Substitutions in a minibinder against a Hit-family phosphohydrolase

The target is a promiscuous Hit-family phosphohydrolase, an adenosine phosphoramidase. The site is made mostly of loops, with contributions from a helix and a strand, and the binder set against it is a three-helix protein of 65 residues.

Target sequence: MSETIFSKIITGEIPSFKIYENDYVYAFLDISQVTKGHTLLIPKKASANIFETDEETMKHIGVALPKVANAIKKAFNPDGLNIIQNNGEFADQSVFHLHFHLIPRYENDIDGFGYKWETHEDELNDDAKKEIAAQIQAHFE

Starting binder sequence: RERYRRIYSQYSEEELEAMLEQFREMYEALMKLQEKSPDDEEIDAYIEEARVVIEVIEELLEEMQ

This is the structural model for those sequences.
């Protein structure tokens, strides 16, 4: 994978407000600040998305996520926290370097962040759900 | 622009001053990278976002004086 703007942030070619770093991951403030404390956590080994990453990278991300999340919790005592990772332009990925948003939530952030979810569970009977599950299950190695 | 004012106004004056210094350094680094890669849309987008945030923080700090 080629260099991305996030690769340049990791090396310090582009300055950032660093929050956490080890040999495998880098965390810094997101300039957009969807809410106060909005943080990005990224792997140092670049890959575009969840489909291209590898198991070792994701183990290091998995260890770091609670560390960074707990630091945010202690710093700002938010009412909740969203961790979001987008894959593809249609899913709102704008930089094609795997990254995790940690977005603190506050009761009065009504103009900030949110997903609108419309459920369609009444449109699927049990047989349809079993078929959907079977189709997914068929693609594990 | 208005969303940035709402968000960044939640930071203290001391925090805003530290952020302003960092974002100015970021902006300068991005401008140098743009010279080397003038057609890079990621760099261009980051420059515009940084510029707007810097202006917002400057306005907020002036209002606190």

Nothing here comes from the bench: the structures and the changes in binding are all computed.

In the starting model, binder helix 1 and the loop after it run along the target loop from I31 to G37. Helix 2 lies across target I14, P15 and F17, and helix 3 reaches target I5 and I9. Both of these helices also meet target I31. Each mutant is made from the baseline, the best design so far, and compared with it. Substitutions are always in the binder, and target residues are labelled as such.

1. The E62A form of the binder is predicted to grip the target about as tightly as the starting design. Position 62 lies near the end of helix 3, where neither glutamate nor alanine keeps up any contact with the target. Removing the charge presumably has little to act on, and the starting design remains the baseline.

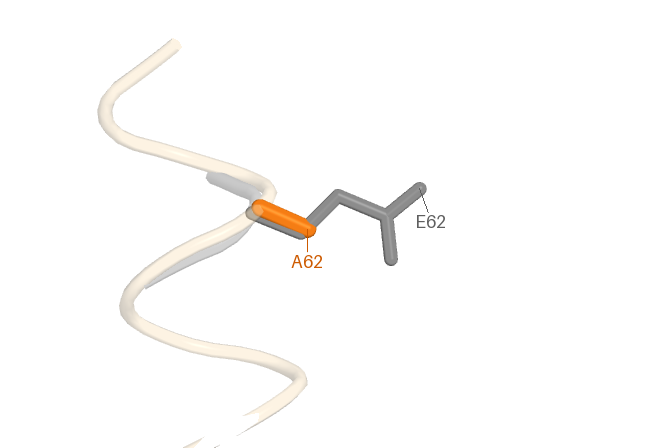
E62A, with the old side chain gray and the new one orange; target residues, blue in close-ups, are here too distant to be drawn. The close-ups each come from a single predicted structure, whose polar contacts are dashed; some don't hold up in repeat predictions, and the text doesn't count them.

2. For M26I, the predicted outcome is essentially no change in affinity. Methionine at this helix 2 position rests against target P15, and isoleucine does the same, while binder Y46 picks up a contact with target I31. Either hydrophobic shape seems adequate for covering the proline. The baseline keeps M26.

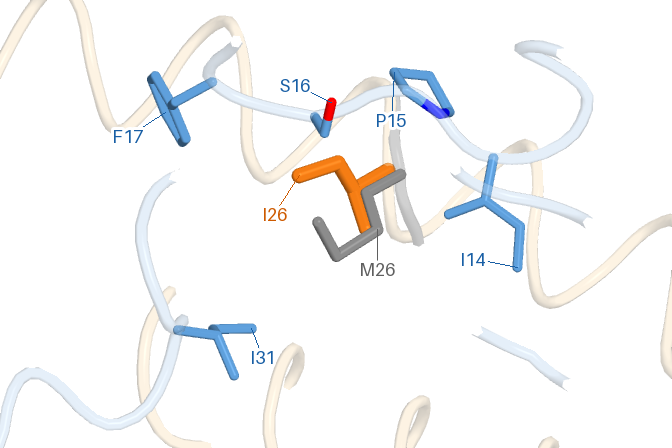
M26I beside target I14, P15, S16, F17 and I31.

3. E15T is expected to leave the strength of the complex much as it is. Binder E15, in helix 2, only grazes target K36, and threonine has no lasting contact at all. The opposite charges might suggest a useful pairing, but so marginal an encounter appears to be worth little. The substitution is not kept.

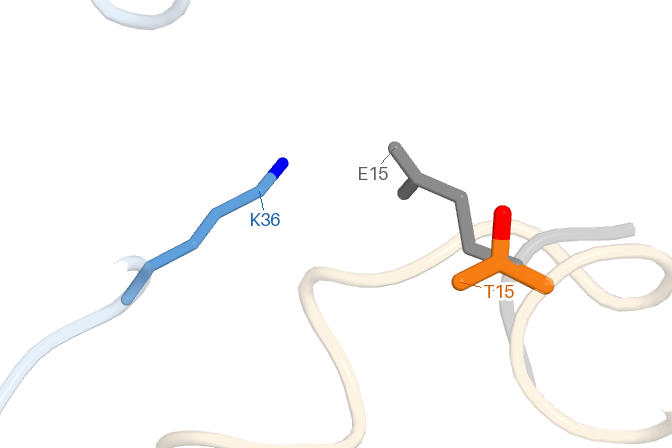
E15T with target K36.

4. The triple mutant Y11V, E25L, Y46I is predicted to leave the binder less able to bind. In the baseline, binder loop residue Y11 hydrogen bonds to target Q33 and the backbone of target G37, and lies against target K36. Binder Y46, in helix 3, covers target I5 and I9, while E25, in helix 2, just brushes target P15. The mutant cannot be placed reliably on the target, so its contacts are unknown. Losing two aromatic rings and the hydrogen-bonding hydroxyl of Y11 is a plausible cause, but no single substitution can be blamed. All three are dropped.

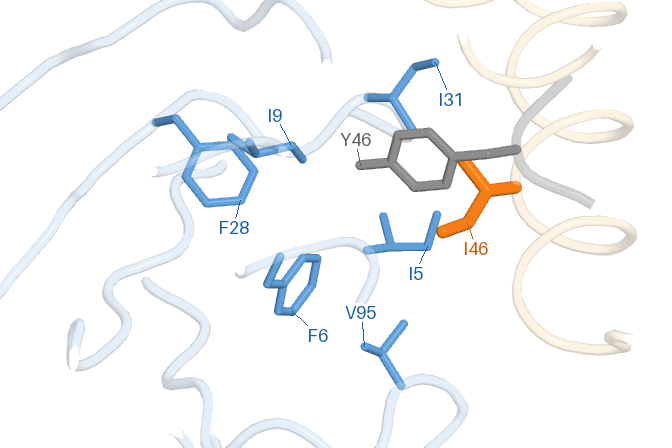
Y46I with target I5, F6, I9, F28, I31 and V95.

5. If the binder takes on E42M, its modelled engagement with the target is preserved. This helix 3 side chain changes partner, from target I5 to target S94, and binder Y46 loses touch with target I9. The more hydrophobic residue seems to rearrange the packing without net benefit, and E42 stays.

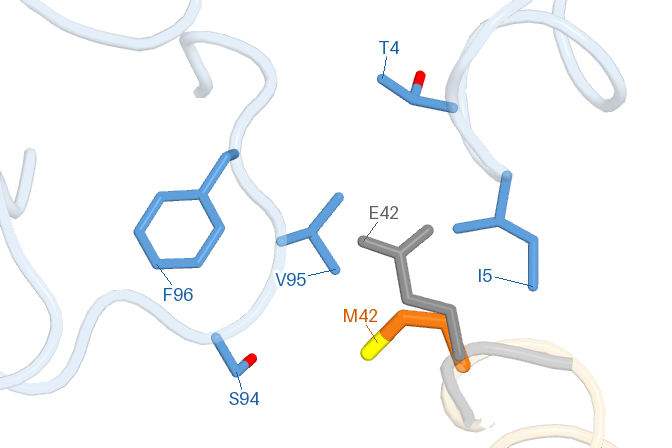
E42M among target T4, I5, S94, V95 and F96.

6. The E15A form is computed to hold the target about as firmly as the baseline. Alanine gives up the glancing approach to target K36 and makes no stable contact in its place. This agrees with the threonine result: in this background, position 15 appears to contribute little. The baseline is unchanged.

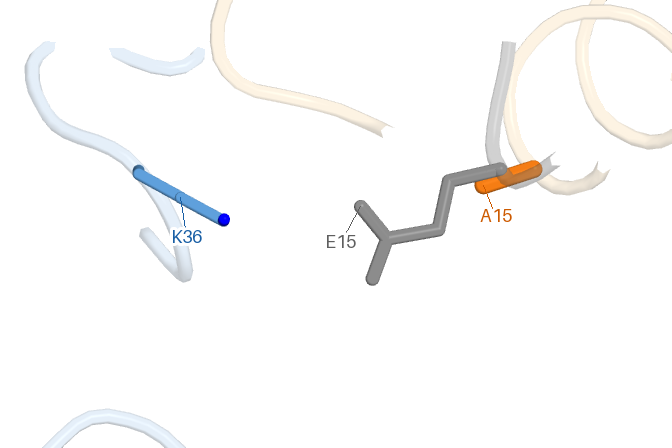
E15A with target K36.

7. For A29W, the prediction is a loss of affinity. The alanine, in helix 2, sits directly against target P15, and with tryptophan there is no trustworthy model of the complex. Where a methyl group already reaches the target, an indole probably cannot fit without pushing the helix away. A29 is retained.

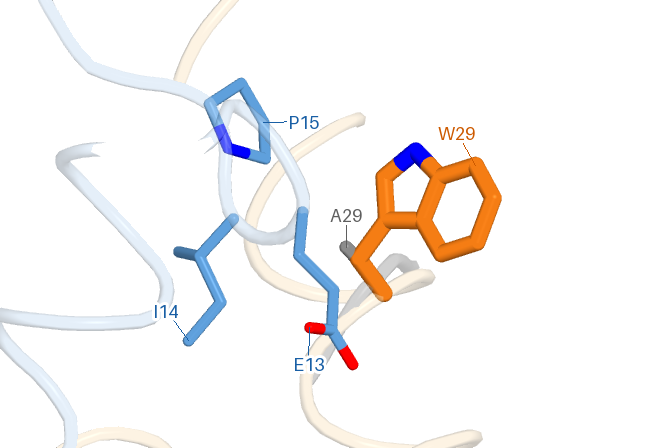
A29W beside target E13, I14 and P15.

8. V53L is expected to make the complex neither stronger nor weaker. Valine and leucine both reach from helix 3 to target I31, although binder Y46 loses its contact with target I9 in the mutant. There seems to be room for a larger aliphatic side chain, but leucine brings no evident advantage and is not adopted.

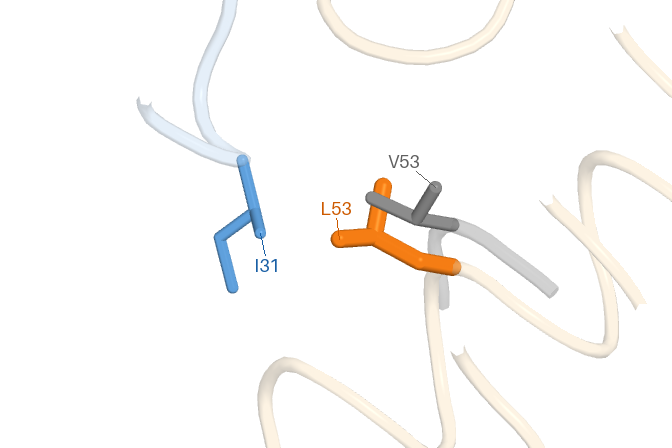
V53L with target I31.

9. The Q22G variant is predicted to leave the binder better able to bind the target. Glutamine, in helix 2, hydrogen bonds to the backbone of target S16 and leans on target F17. Glycine only skims that phenylalanine, and binder M26 also comes off target P15. These losses do not explain a gain, particularly as glycine usually costs helix stability. Perhaps removing the side chain lets the helix settle more comfortably, but that is conjecture. Q22G enters the baseline.

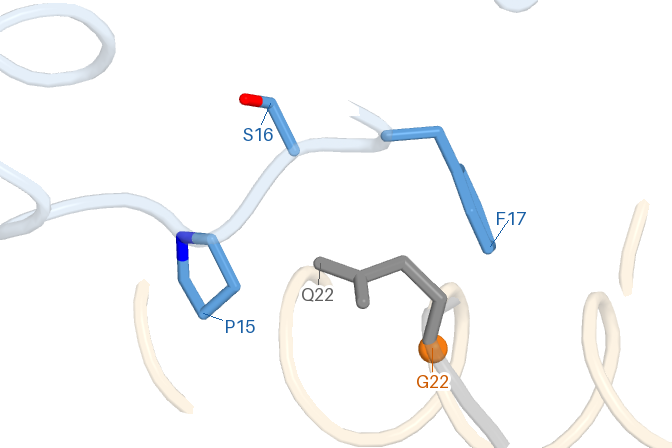
Q22G opposite target P15, S16 and F17.

10. With S9G added, the binder's engagement is expected to hold steady. Neither serine nor glycine at this helix 1 position has a persistent partner on the target, which probably accounts for the indifference. The baseline continues with Q22G alone.

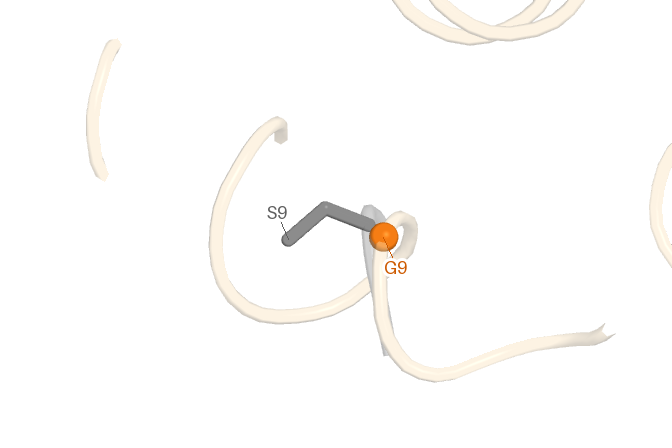
S9G, with no target residue near enough to be drawn.

11. The I7V form is predicted to grip the target far more tightly. In the current baseline, this helix 1 isoleucine touches target Q33, V34 and T35. Valine, one carbon smaller, keeps the contacts with target Q33 and T35. Elsewhere, binder E49 no longer sits close to the like charge of target D30. A reasonable inference is that less bulk lets helix 1 fit the loop better, with an accompanying adjustment that eases repulsion between the two carboxylates. I7V joins Q22G in the baseline.

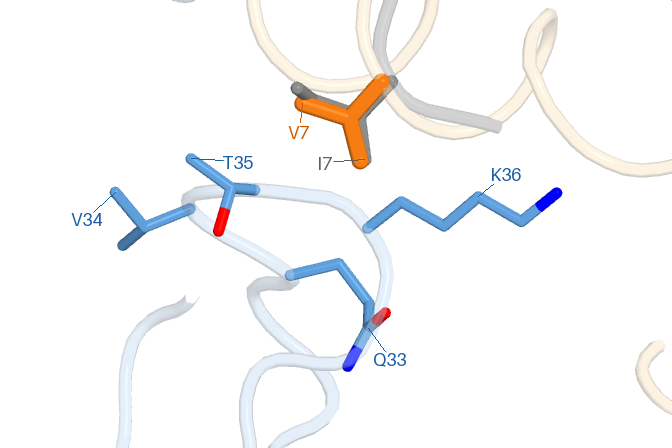
I7V against target Q33, V34, T35 and K36.

12. For E28A, predicted affinity stays about the same. The position is in helix 2, but neither side chain engages the target consistently. Any benefit from alanine's preference for helices does not show in the computed binding, and E28 stays.

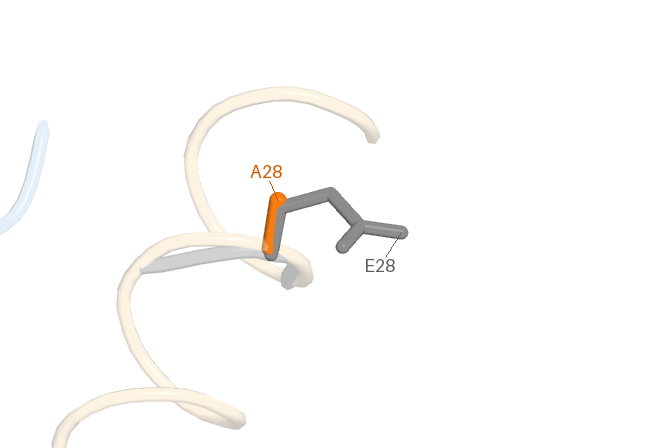
E28A, with no target residue close enough to appear.

13. S37E is expected to leave the complex about as strong as before. The serine, in the loop between helices 2 and 3, has no regular partner, whereas glutamate forms a salt bridge with target K8. Such pairs often yield little at a protein surface, because both charges are already well served by water, and that may be the case here. The substitution is not carried forward.

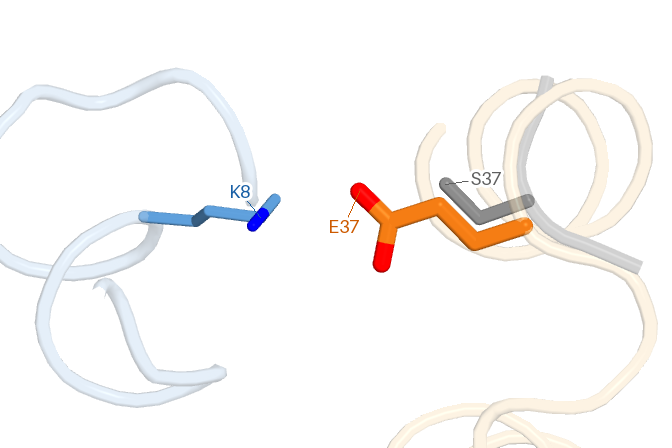
S37E with target K8.

14. The R3Q variant is modelled as just as able to bind as the baseline. Arginine, early in helix 1, hydrogen bonds to the backbone of target S32, and glutamine makes no sustained contact. That bond appears dispensable, perhaps because fixing a long, flexible side chain costs about what the bond returns. R3 remains.

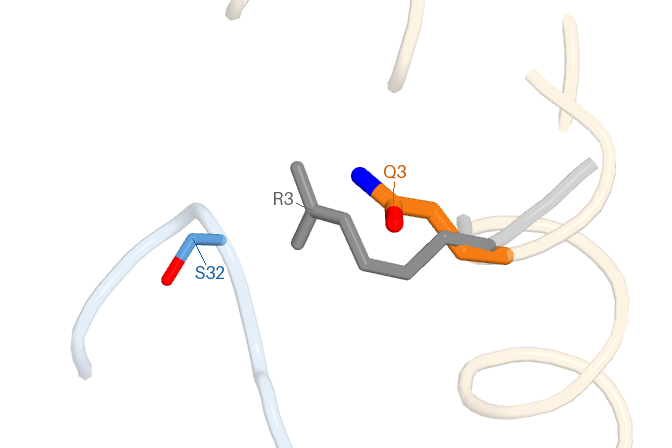
R3Q with target S32.

15. If the binder takes on V7P, Q10A and V53I together, its engagement is predicted to be enhanced. In helix 1, proline keeps valine's contact with target Q33 but not with target T35. Binder A10 preserves the hydrogen bond from its own backbone to target K36, which needs no glutamine side chain, and now also nestles against that lysine. In helix 3, isoleucine meets target I31 as valine does. Elsewhere, binder R6 gains packing and a salt bridge with target D111, binder M26 reaches target I31, and binder E49 leaves target S32. The gain may reflect a better overall fit, but it cannot be assigned to any one substitution. All three enter the baseline.

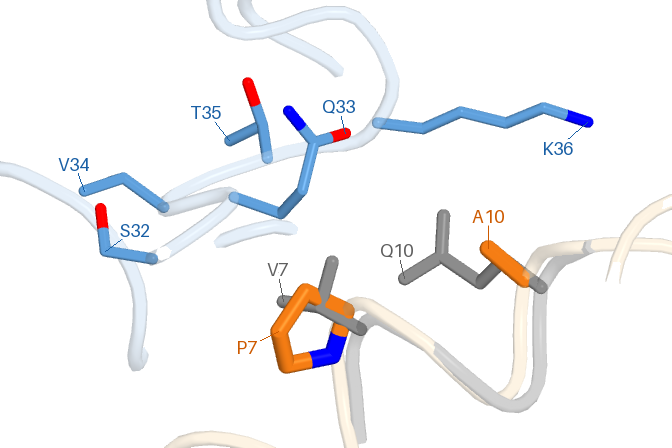
V7P and Q10A along target S32, Q33, V34, T35 and K36.

16. The Y8T form is computed to grip the target less tightly. The tyrosine, in helix 1, hydrogen bonds to the backbone of target I31 and lies against target Q33, and threonine maintains neither contact. The binder shifts: its Y4 leaves target S32, its R6 parts from target D111, and its Y46 finds target F6. Threonine also carries a hydroxyl, but presumably lacks the reach and flat surface needed to hold this helix in position. Y8 is retained.

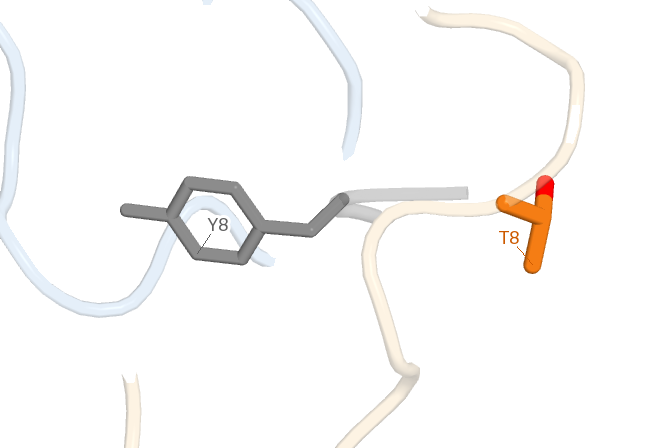
Y8T, with the old binder laid onto the new pose and no target residue close enough to be drawn.

17. For S37E, now made on the newer baseline, the prediction is again no real change in affinity. Glutamate once more pairs with target K8, where serine has no settled contact. The same result in two backgrounds supports the view that this salt bridge adds little, and S37 stays.

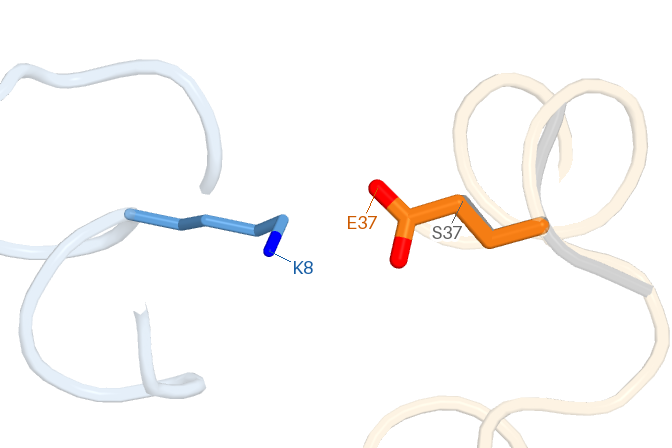
S37E beside target K8.

18. E48R is expected to leave the stability of the complex about the same. Neither residue at this helix 3 position holds a contact with the target. Binder R6 does lose its packing and salt bridge with target D111, at no apparent cost. This suggests that the pair is not the main reason for either the gain in mutant 15 or the loss in mutant 16. E48R is not kept.

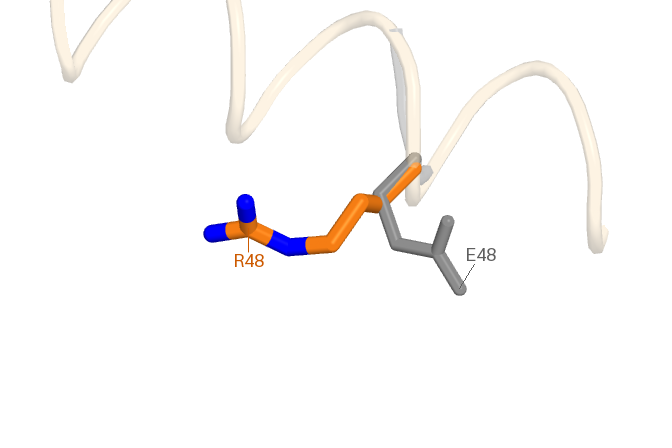
E48R, with no target residue within drawing distance.

The best design overall is mutant 15, which carries I7P, Q10A, Q22G and V53I relative to the start, with position 7 passing through valine on the way. It is predicted to bind far better than the starting design, and its interface is modelled with confidence.

Final binder sequence: RERYRRPYSAYSEEELEAMLEGFREMYEALMKLQEKSPDDEEIDAYIEEARVIIEVIEELLEEMQ

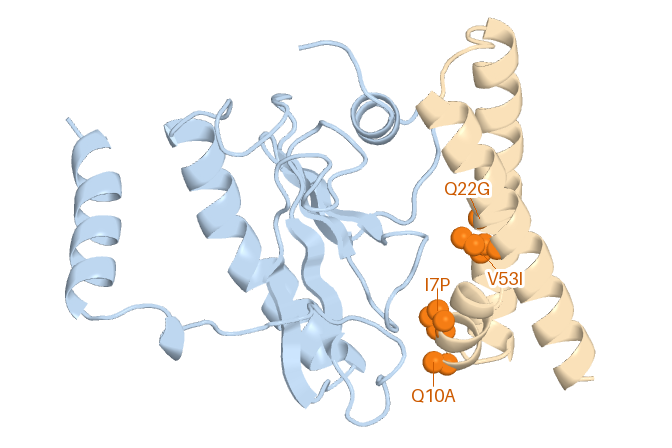
The whole final complex, with the target pale blue, the binder pale orange and the side chains that differ from the start as orange spheres.

The predictions favor a binder that meets the target loop from I31 to G37 with aromatic rings and backbone-directed hydrogen bonds. Binder Y8 has the clearest support. Binder Y11 makes similar contacts, although it is replaced only in combination. Close by, less bulk is favored at binder position 7, where valine is predicted to do far better than isoleucine. Proline there and alanine at position 10 are supported only as a set with isoleucine at 53.

The rest of the modelled interface is largely hydrophobic. Binder F23, M26, Y46, E49 and I53 surround target I31, with some latitude in aliphatic shape at 26 and 53. Binder M19 and F23 cover target F17, binder L30 and L33 cover target I14, and binder Y46 also spans target I5 and I9. Opposite target P15 to F17, the predictions favor small binder residues: glycine over glutamine at 22, and alanine over tryptophan at 29.

Peripheral charge pairs with target K8 or D111 bring little predicted benefit. Binder E15 forms a salt bridge with target K36 in the final model, but its worth in that setting is untested. The changes to avoid, on these predictions, are adding a bulky side chain against target P15 and trading the anchoring tyrosines for short, branched residues.